Mutational analysis of a nanobody against an HNH domain-containing protein

The target was an HNH domain-containing protein from Eubacteriales.

Target sequence: MLKRQRPVRSHHGVVFRTNSANKKRLATDFSHRCGYCDDLDFYAGGYTVYQVEHFAPESKFPDLKYDYDNLIYACPWCNRAKWDKWPSDDPKKNIIGNIGFVDPCTDEYFLHLDRNEDGSIKCLSPLGKYMYDTLHLHLKRHEVIHNIDKLKEAHDRLERNIEEDKEAGKDISVKIATKQLIDDQFFKYYNLLQKLAQEIT

Starting nanobody, numbered sequentially along the chain: QVKLEESGGGLVQAGGSLRLSCAASGRIGSNSANGWFRQTPGKERELVAAIYSSRGFTHYADSVKGRFTISRDNAKSTVYLQMNSLKPEDTAVYYCAAIDIFSIKYYWGPGTQVTVSS

Computed backbone of the complex, before any changes:
């Protein structure tokens, strides 16, 4: 599954007339994750670096600038890749044929994009392929961050489970070895993320 | 359920080689690893080698680094352990494992005996 949970907007229409006020609410509504790639903002520059993305682009549809139903919490990679791309002259015509974008707050988003077993993003449809290519969802950073995030969660869960077993007097040797494996994999992905951050493109 | 079956164990002289195979049936979820553990009587199971499902990153116990190689053939659903330069202290029952690291669930094969004579 591409996302842990579907983001749900807590507001509708124009409520706040600044990007900063909207961004604060969007970060909570999106669980600090990019609406398109699902990357947690912690691993990708944090709250201050993540952006208010205008689903229907501001440059083409300025009347929607503060319409909360048009706003997405996005990482700079997805925001920059999308830019002002839109398939029509109508903000309500977000899809024409196999070209366009699906609002990540809808269940429809998951009909088009998913994850491979290795954590890389995969396409489920021709429209999914368009979004994948256009949003640069092929970038290795998305796979790497997904794995770091999952390994961190696995580490924390296993550590609690080991502590419970210790208190119960159970043998923990296999779980200790598993924790060492998880930690080793985490640092291999961490080093890969560091290498990706040093690449020019 | 995942079912695992080891093969390739046996008796070998020190310095020799063996190749263990682990055939898997059934599916484990994403964020999983395949590995080999070993156990001698009266001791706890010890992780020998593992391969992570994602990018195929490997992990080895210090005692076997440079001598053992884990690999996986996804088309055959089989995990291998190539054991070279075997020592008497490698004598153990070797268990294939599938590990769901997210749910903390383990699937074990029945084990295969490896005996290294001096």

All structures and binding effects described here were computed, not measured.

The first variant mutated binder tyrosine 52 to histidine and arginine 55 to leucine, both in CDR2. Tyr52 had rested against target Leu151, Gln185 and Tyr189, while Arg55 had paired with Glu143 and touched Tyr189 and Leu192. The predicted outcome was a loss of affinity. In a shifted pose, His52 hydrogen-bonded to target Gln185, and Leu55 met Gln185 and Lys188, probably too little to replace the packing and salt bridge.

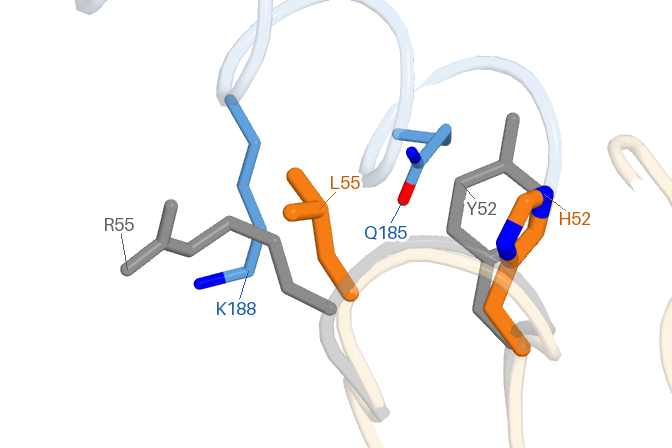
Tyrosine 52 to histidine and arginine 55 to leucine (old side chains gray, overlaid on the new pose; new ones orange), with target Gln185 and Lys188 (blue). The close-ups each come from a single predicted structure, whose polar contacts are dashed; the description keeps to bonds found in a majority of the models.

The starting design remained the reference, the best design so far and the parent of the next variant. Mutating isoleucine 101 to lysine replaced a CDR3 contact with target Ile182. In the model, this variant bound far worse. No reliable pose emerged, perhaps because a charge was poorly tolerated at this hydrophobic site.

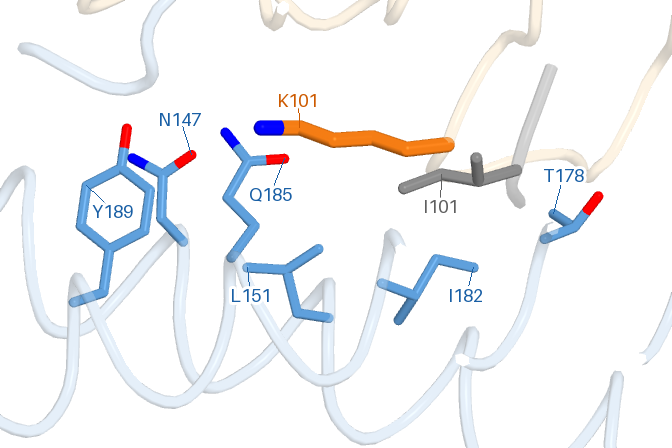
Isoleucine 101 to lysine, with target Leu151, Thr178 and Ile182.

Mutating phenylalanine 57 to tyrosine added a hydroxyl to a CDR2 ring lying against target Lys188 and Tyr189. The computed verdict was reduced binding. Tyr57 also reached target Gln185, but binder Arg55 lost its backbone bond to Tyr189 and its contact with Leu192, suggesting a disturbed loop.

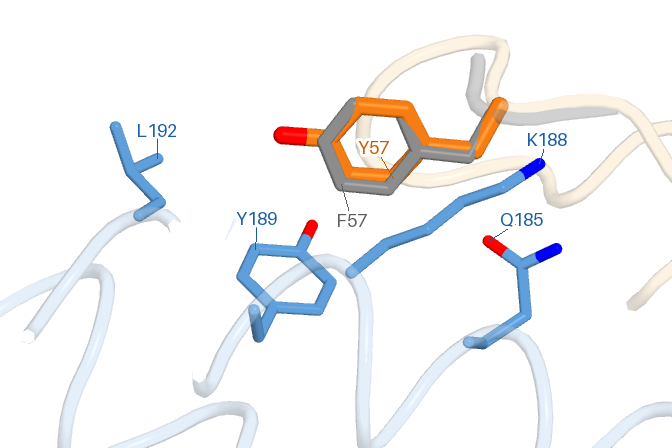
Phenylalanine 57 to tyrosine, with target Gln185, Lys188 and Tyr189.

Serine 30 to arginine in CDR1 accompanied tyrosine 106 to lysine in CDR3. Ser30 had touched target Glu117, while Tyr106 had covered Val174, Lys175 and Thr178, hydrogen-bonding to the threonine. The modelled interaction suffered greatly, and the pose was uncertain. Replacing a ring with a positive charge beside target Lys175 may have contributed.

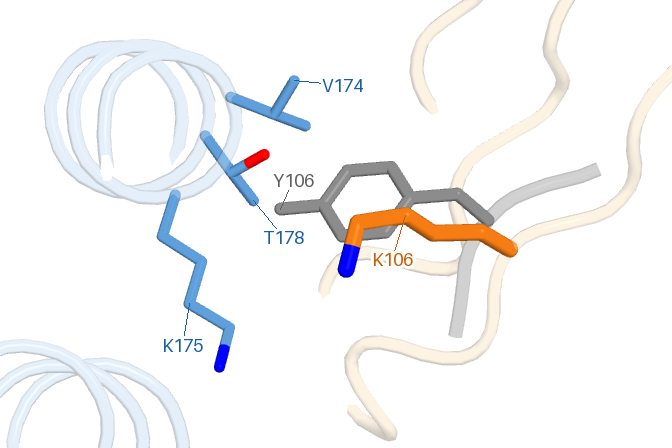
Tyrosine 106 to lysine, with target Val174, Lys175 and Thr178.

Next came serine 54 to tyrosine in CDR2 and phenylalanine 102 to tryptophan in CDR3. Ser54 had touched target Asp118 and bonded to Asn147, while Phe102 had lain against Glu153 and Arg157. These mutations were expected to lower affinity. Tyr54 hydrogen-bonded to target Lys140 and Glu143, and Trp102 reached Lys150. However, binder Arg55 and Phe57 lost contacts with target Tyr189, possibly through crowding.

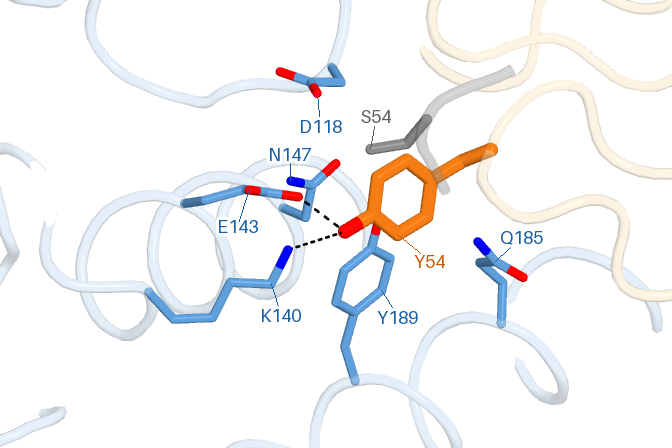
Serine 54 to tyrosine, with target Asp118, Lys140, Glu143 and Tyr189.

Tyrosine 52 to phenylalanine and phenylalanine 57 to threonine altered both rings adjoining target Tyr189. By prediction, the variant probably bound worse. Phe52 retained only target Gln185, and Thr57 hydrogen-bonded to Lys188. Neither reached Tyr189, a plausible cost.

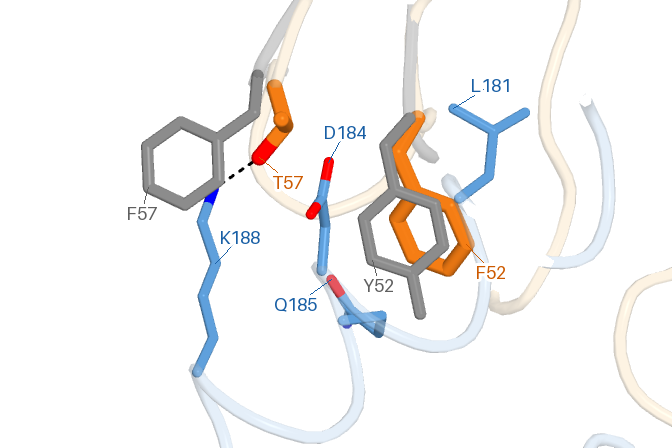
Tyrosine 52 to phenylalanine and phenylalanine 57 to threonine, overlaid on the new pose, with target Gln185 and Lys188.

Phenylalanine 102 to histidine was combined with serine 103 to glutamate. Phe102 had contacted target Glu153 and Arg157, whereas Ser103 had no stable partner. The predicted outcome was a gain of affinity, and this variant became the reference. His102 kept a backbone hydrogen bond to target Arg157, Glu103 formed a salt bridge with that arginine, and binder Arg27 paired with target Glu117. Charge complementarity was the likely benefit.

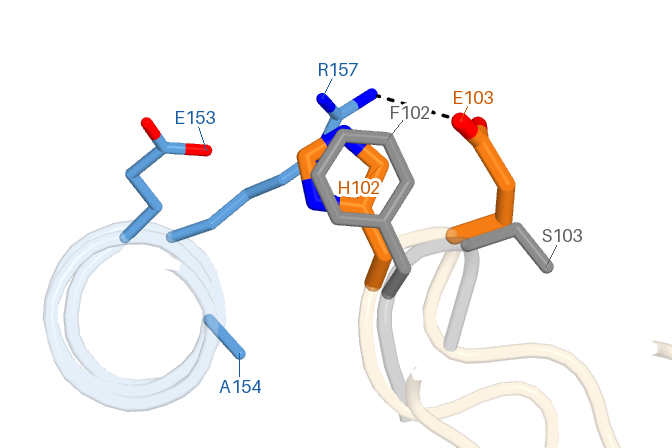
Phenylalanine 102 to histidine and serine 103 to glutamate, with target Glu153 and Arg157.

Serine 54 to alanine and histidine 102 to phenylalanine replaced residues bonded to target Asn147 and Arg157, respectively. In the model, this variant bound about as well as the reference, which was retained. Ala54 kept only target Asp118, while Phe102 regained its earlier packing. Unless the effects cancelled, neither the serine hydroxyl nor the histidine mattered much, pointing to Glu103 for the preceding gain.

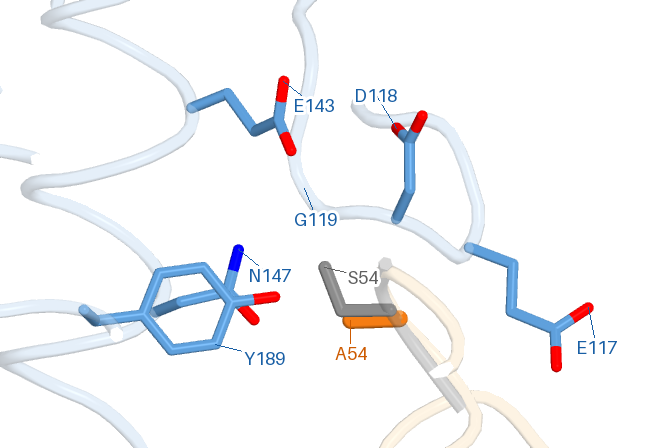
Serine 54 to alanine, with target Asp118 and Asn147.

Tyrosine 52 to aspartate removed the ring beside target Leu151 and Tyr189, while tyrosine 106 to phenylalanine removed the hydroxyl near Thr178. The computed verdict was sharply reduced binding. Asp52 touched only target Gln185, and Phe106 stayed packed but lost the hydrogen bond to Thr178. Either loss could have been responsible.

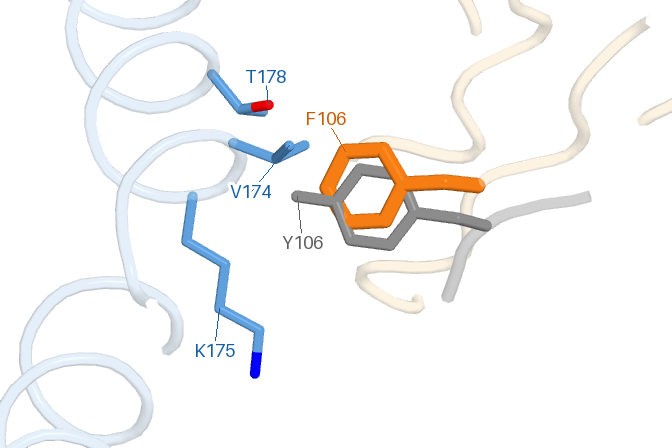
Tyrosine 106 to phenylalanine, with target Val174, Lys175 and Thr178.

Asparagine 31 to tyrosine in CDR1 was paired with tyrosine 52 to valine. Asn31 had only grazed target Lys150, Leu151 and Ala154, while Tyr52 had spanned Leu151, Gln185 and Tyr189. The modelled interaction suffered. Tyr31 bonded to target His146 and touched Asn147 and Lys150, while Val52 met Leu181 and Gln185. These contacts apparently did not make up for the missing ring at position 52.

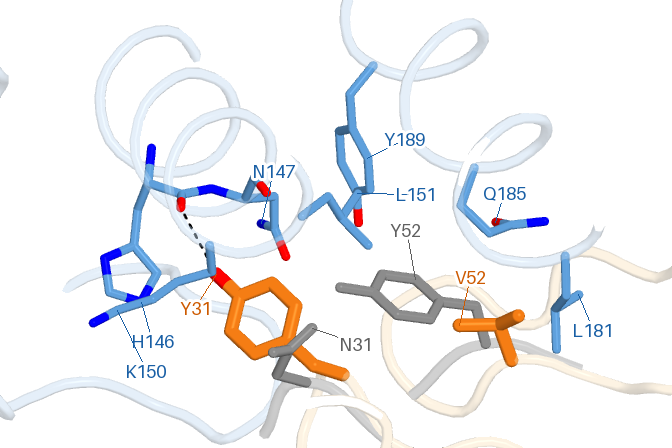
Asparagine 31 to tyrosine and tyrosine 52 to valine, with target His146, Lys150, Leu181 and Gln185.

Serine 54 to threonine and arginine 55 to isoleucine replaced the partners of target Asn147 and Glu143. Together they were expected to lower affinity greatly. Thr54 kept only target Asp118 and Ile55 only Tyr189, while binder Tyr52 lost Leu151 and Tyr189. The branched side chains may have unsettled the loop without supplying new polar contacts.

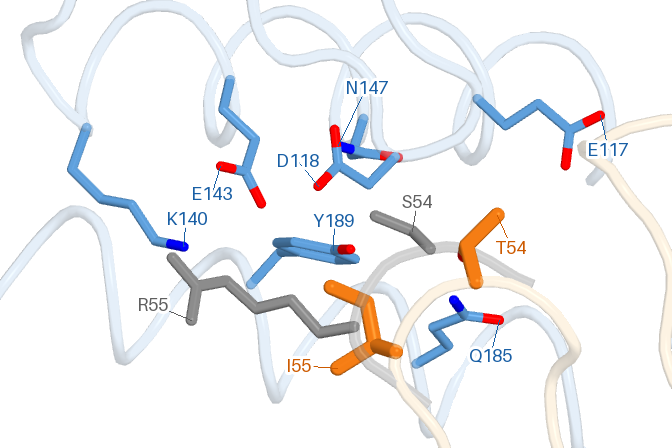
Serine 54 to threonine and arginine 55 to isoleucine, with target Asp118, Glu143 and Tyr189.

Glycine 29 to valine and serine 30 to lysine altered CDR1 where the glycine had brushed target Glu117 and the serine had rested on it. By prediction, the variant probably bound about equally, and it was not kept. Val29 found no lasting partner, Lys30 grazed target Met1, and binder Arg27 lost its salt bridge, suggesting a tolerant edge of the interface.

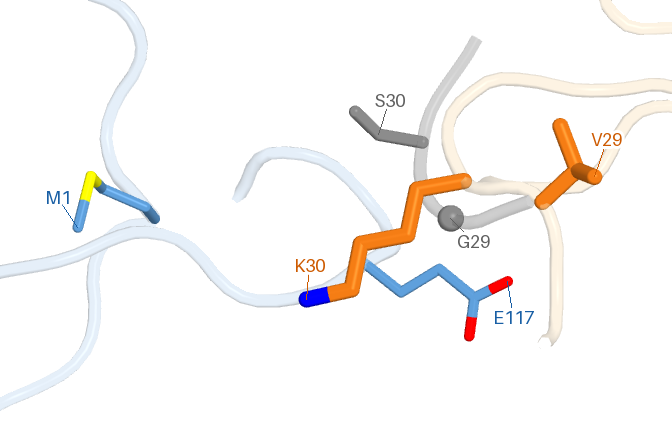
Glycine 29 to valine and serine 30 to lysine, with target Met1 and Glu117.

Arginine 55 to glycine removed the side chain contacting target Lys140, Glu143, Tyr189 and Leu192, while isoleucine 99 to valine shortened a CDR3 residue skimming Thr178 and Leu181. The predicted outcome was a large loss of affinity. Gly55 made no stable contact, Val99 remained marginal, and binder Tyr52 again lost packing. Unreplaced contacts and a more flexible CDR2 were plausible causes.

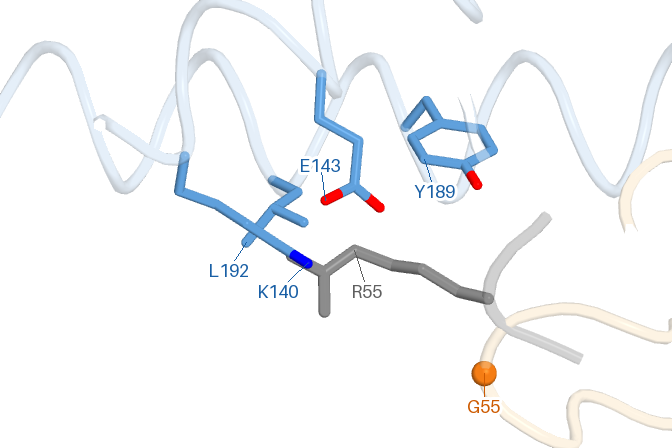
Arginine 55 to glycine, with target Lys140, Glu143, Tyr189 and Leu192.

Tyrosine 52 to valine, again removing the ring beside target Tyr189, was combined with threonine 58 to tryptophan, at a CDR2 position with a backbone bond to target Lys188. In the model, this variant bound far worse. Val52 scarcely reached target Gln185 and Trp58 had no steady partner, so CDR2 seemed to have lost its hold at both positions.

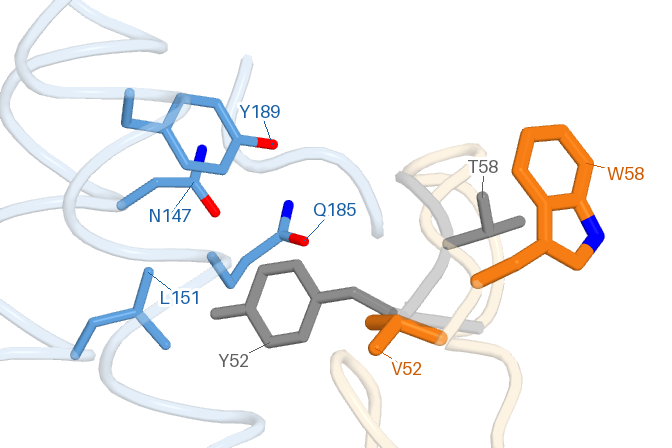
Tyrosine 52 to valine and threonine 58 to tryptophan, with target Leu151, Gln185 and Tyr189.

Mutating isoleucine 101 to leucine reshaped the side chain facing target Ile182. The computed verdict was improved binding, and this variant became the reference. Leu101 kept that contact, binder Asn31 gained a bond to the backbone of target Lys150, and binder Ile104 left target Asn161. Leucine perhaps fitted better, although the contacts did not clearly explain the gain.

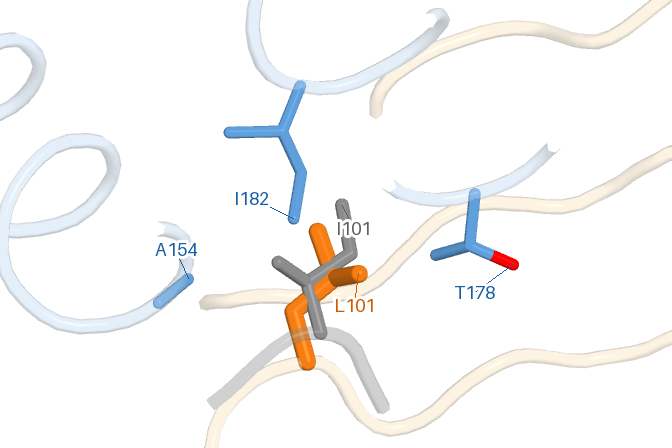
Isoleucine 101 to leucine, with target Ala154, Thr178 and Ile182.

Phenylalanine 57 to asparagine accompanied histidine 102 to phenylalanine. Phe57 had touched target Lys188, Tyr189 and Leu192, and His102 had bonded to Arg157. The modelled interaction was essentially unaffected, and the reference stood. Asn57 retained target Lys188, while Phe102 kept the backbone bond and reached Asn147, Lys150 and Leu151, possibly offsetting the smaller CDR2 surface.

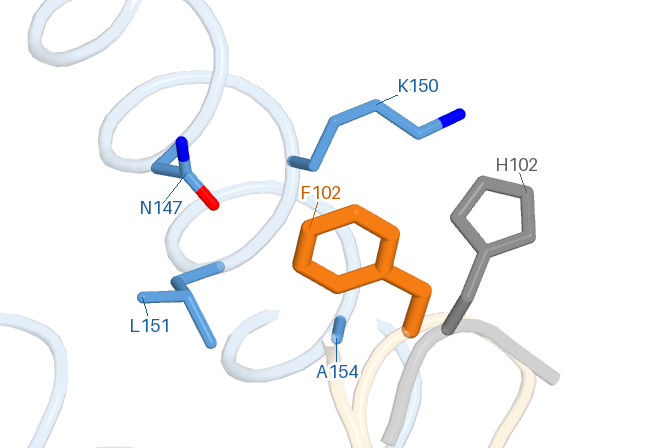
Histidine 102 to phenylalanine, overlaid on the new pose, with target Asn147, Lys150 and Leu151.

Phenylalanine 57 to serine and tyrosine 106 to asparagine removed the rings lying near target Lys188 and Val174, respectively. They were expected to lower affinity greatly. The pose shifted, with Ser57 bonding to target Leu181 and Gln185, and Asn106 retaining only Val174. Since a small polar residue had just been tolerated at position 57, losing Tyr106 was the likelier cause.

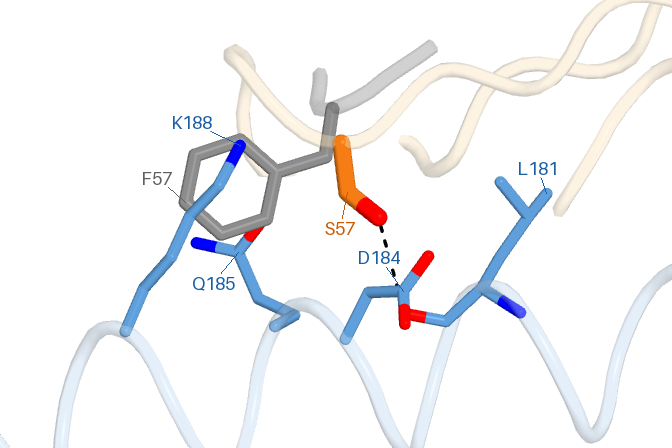
Phenylalanine 57 to serine, overlaid on the new pose, with target Leu181, Gln185 and Lys188.

Serine 30 to isoleucine was paired with arginine 55 to aspartate. Ser30 had only brushed target Glu117 and Lys150, while Arg55 had bridged to Glu143 but sat near the like-charged Lys140. By prediction, the variant probably bound better, and it became the reference. In a shifted pose, Ile30 lay against target Glu117 and Asp118, with a backbone bond to the former, and Asp55 formed a salt bridge with Lys188. Unlike leucine, isoleucine or glycine at position 55, aspartate supplied a replacement charge pair, which may have helped, although neither mutation was tested alone.

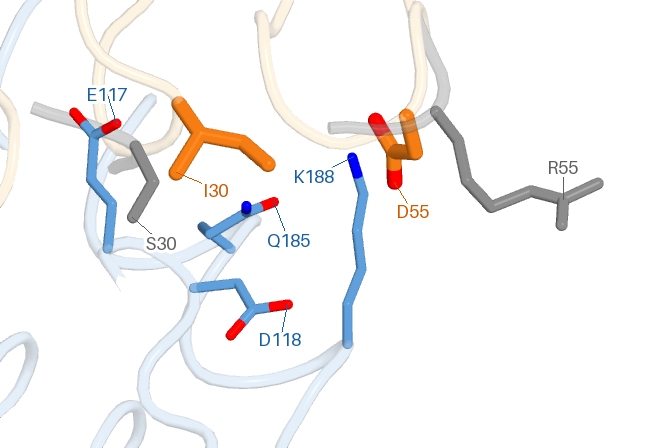
Serine 30 to isoleucine and arginine 55 to aspartate, overlaid on the new pose, with target Glu117, Asp118 and Lys188.

This variant was the best overall, carrying Ile30, Asp55, Leu101, His102 and Glu103. Its interface was confidently modelled, and it was predicted to bind far better than the starting design.

Final sequence: QVKLEESGGGLVQAGGSLRLSCAASGRIGINSANGWFRQTPGKERELVAAIYSSDGFTHYADSVKGRFTISRDNAKSTVYLQMNSLKPEDTAVYYCAAIDLHEIKYYWGPGTQVTVSS

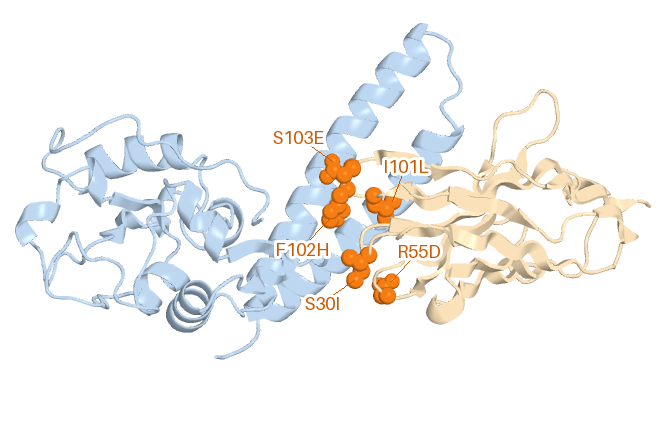
The final complex, with the target pale blue, the binder pale orange and the mutated side chains as orange spheres.

Overall, the predictions favored a binder that covered the target helix from Val174 to Lys188. Framework Phe37, Leu47 and Trp108, never varied, lay over target Val174, Ala177 and Leu181. Alongside them, the preferred residues were tyrosine at 106 against target Val174 and Thr178, leucine at 101 against Ile182, and tyrosine at 52 against Leu181 and Gln185. Around this core, the predictions favored acidic residues at binder 103, near target Lys150 and Arg157, and at 55, near Lys188, the latter together with isoleucine at 30. Binder position 102 accepted histidine or phenylalanine. The predictions disfavored lysine at 101, tyrosine at 57, and every variant that placed an uncharged residue at 55 or replaced Tyr52 or Tyr106, although those three positions were only ever changed alongside a second mutation.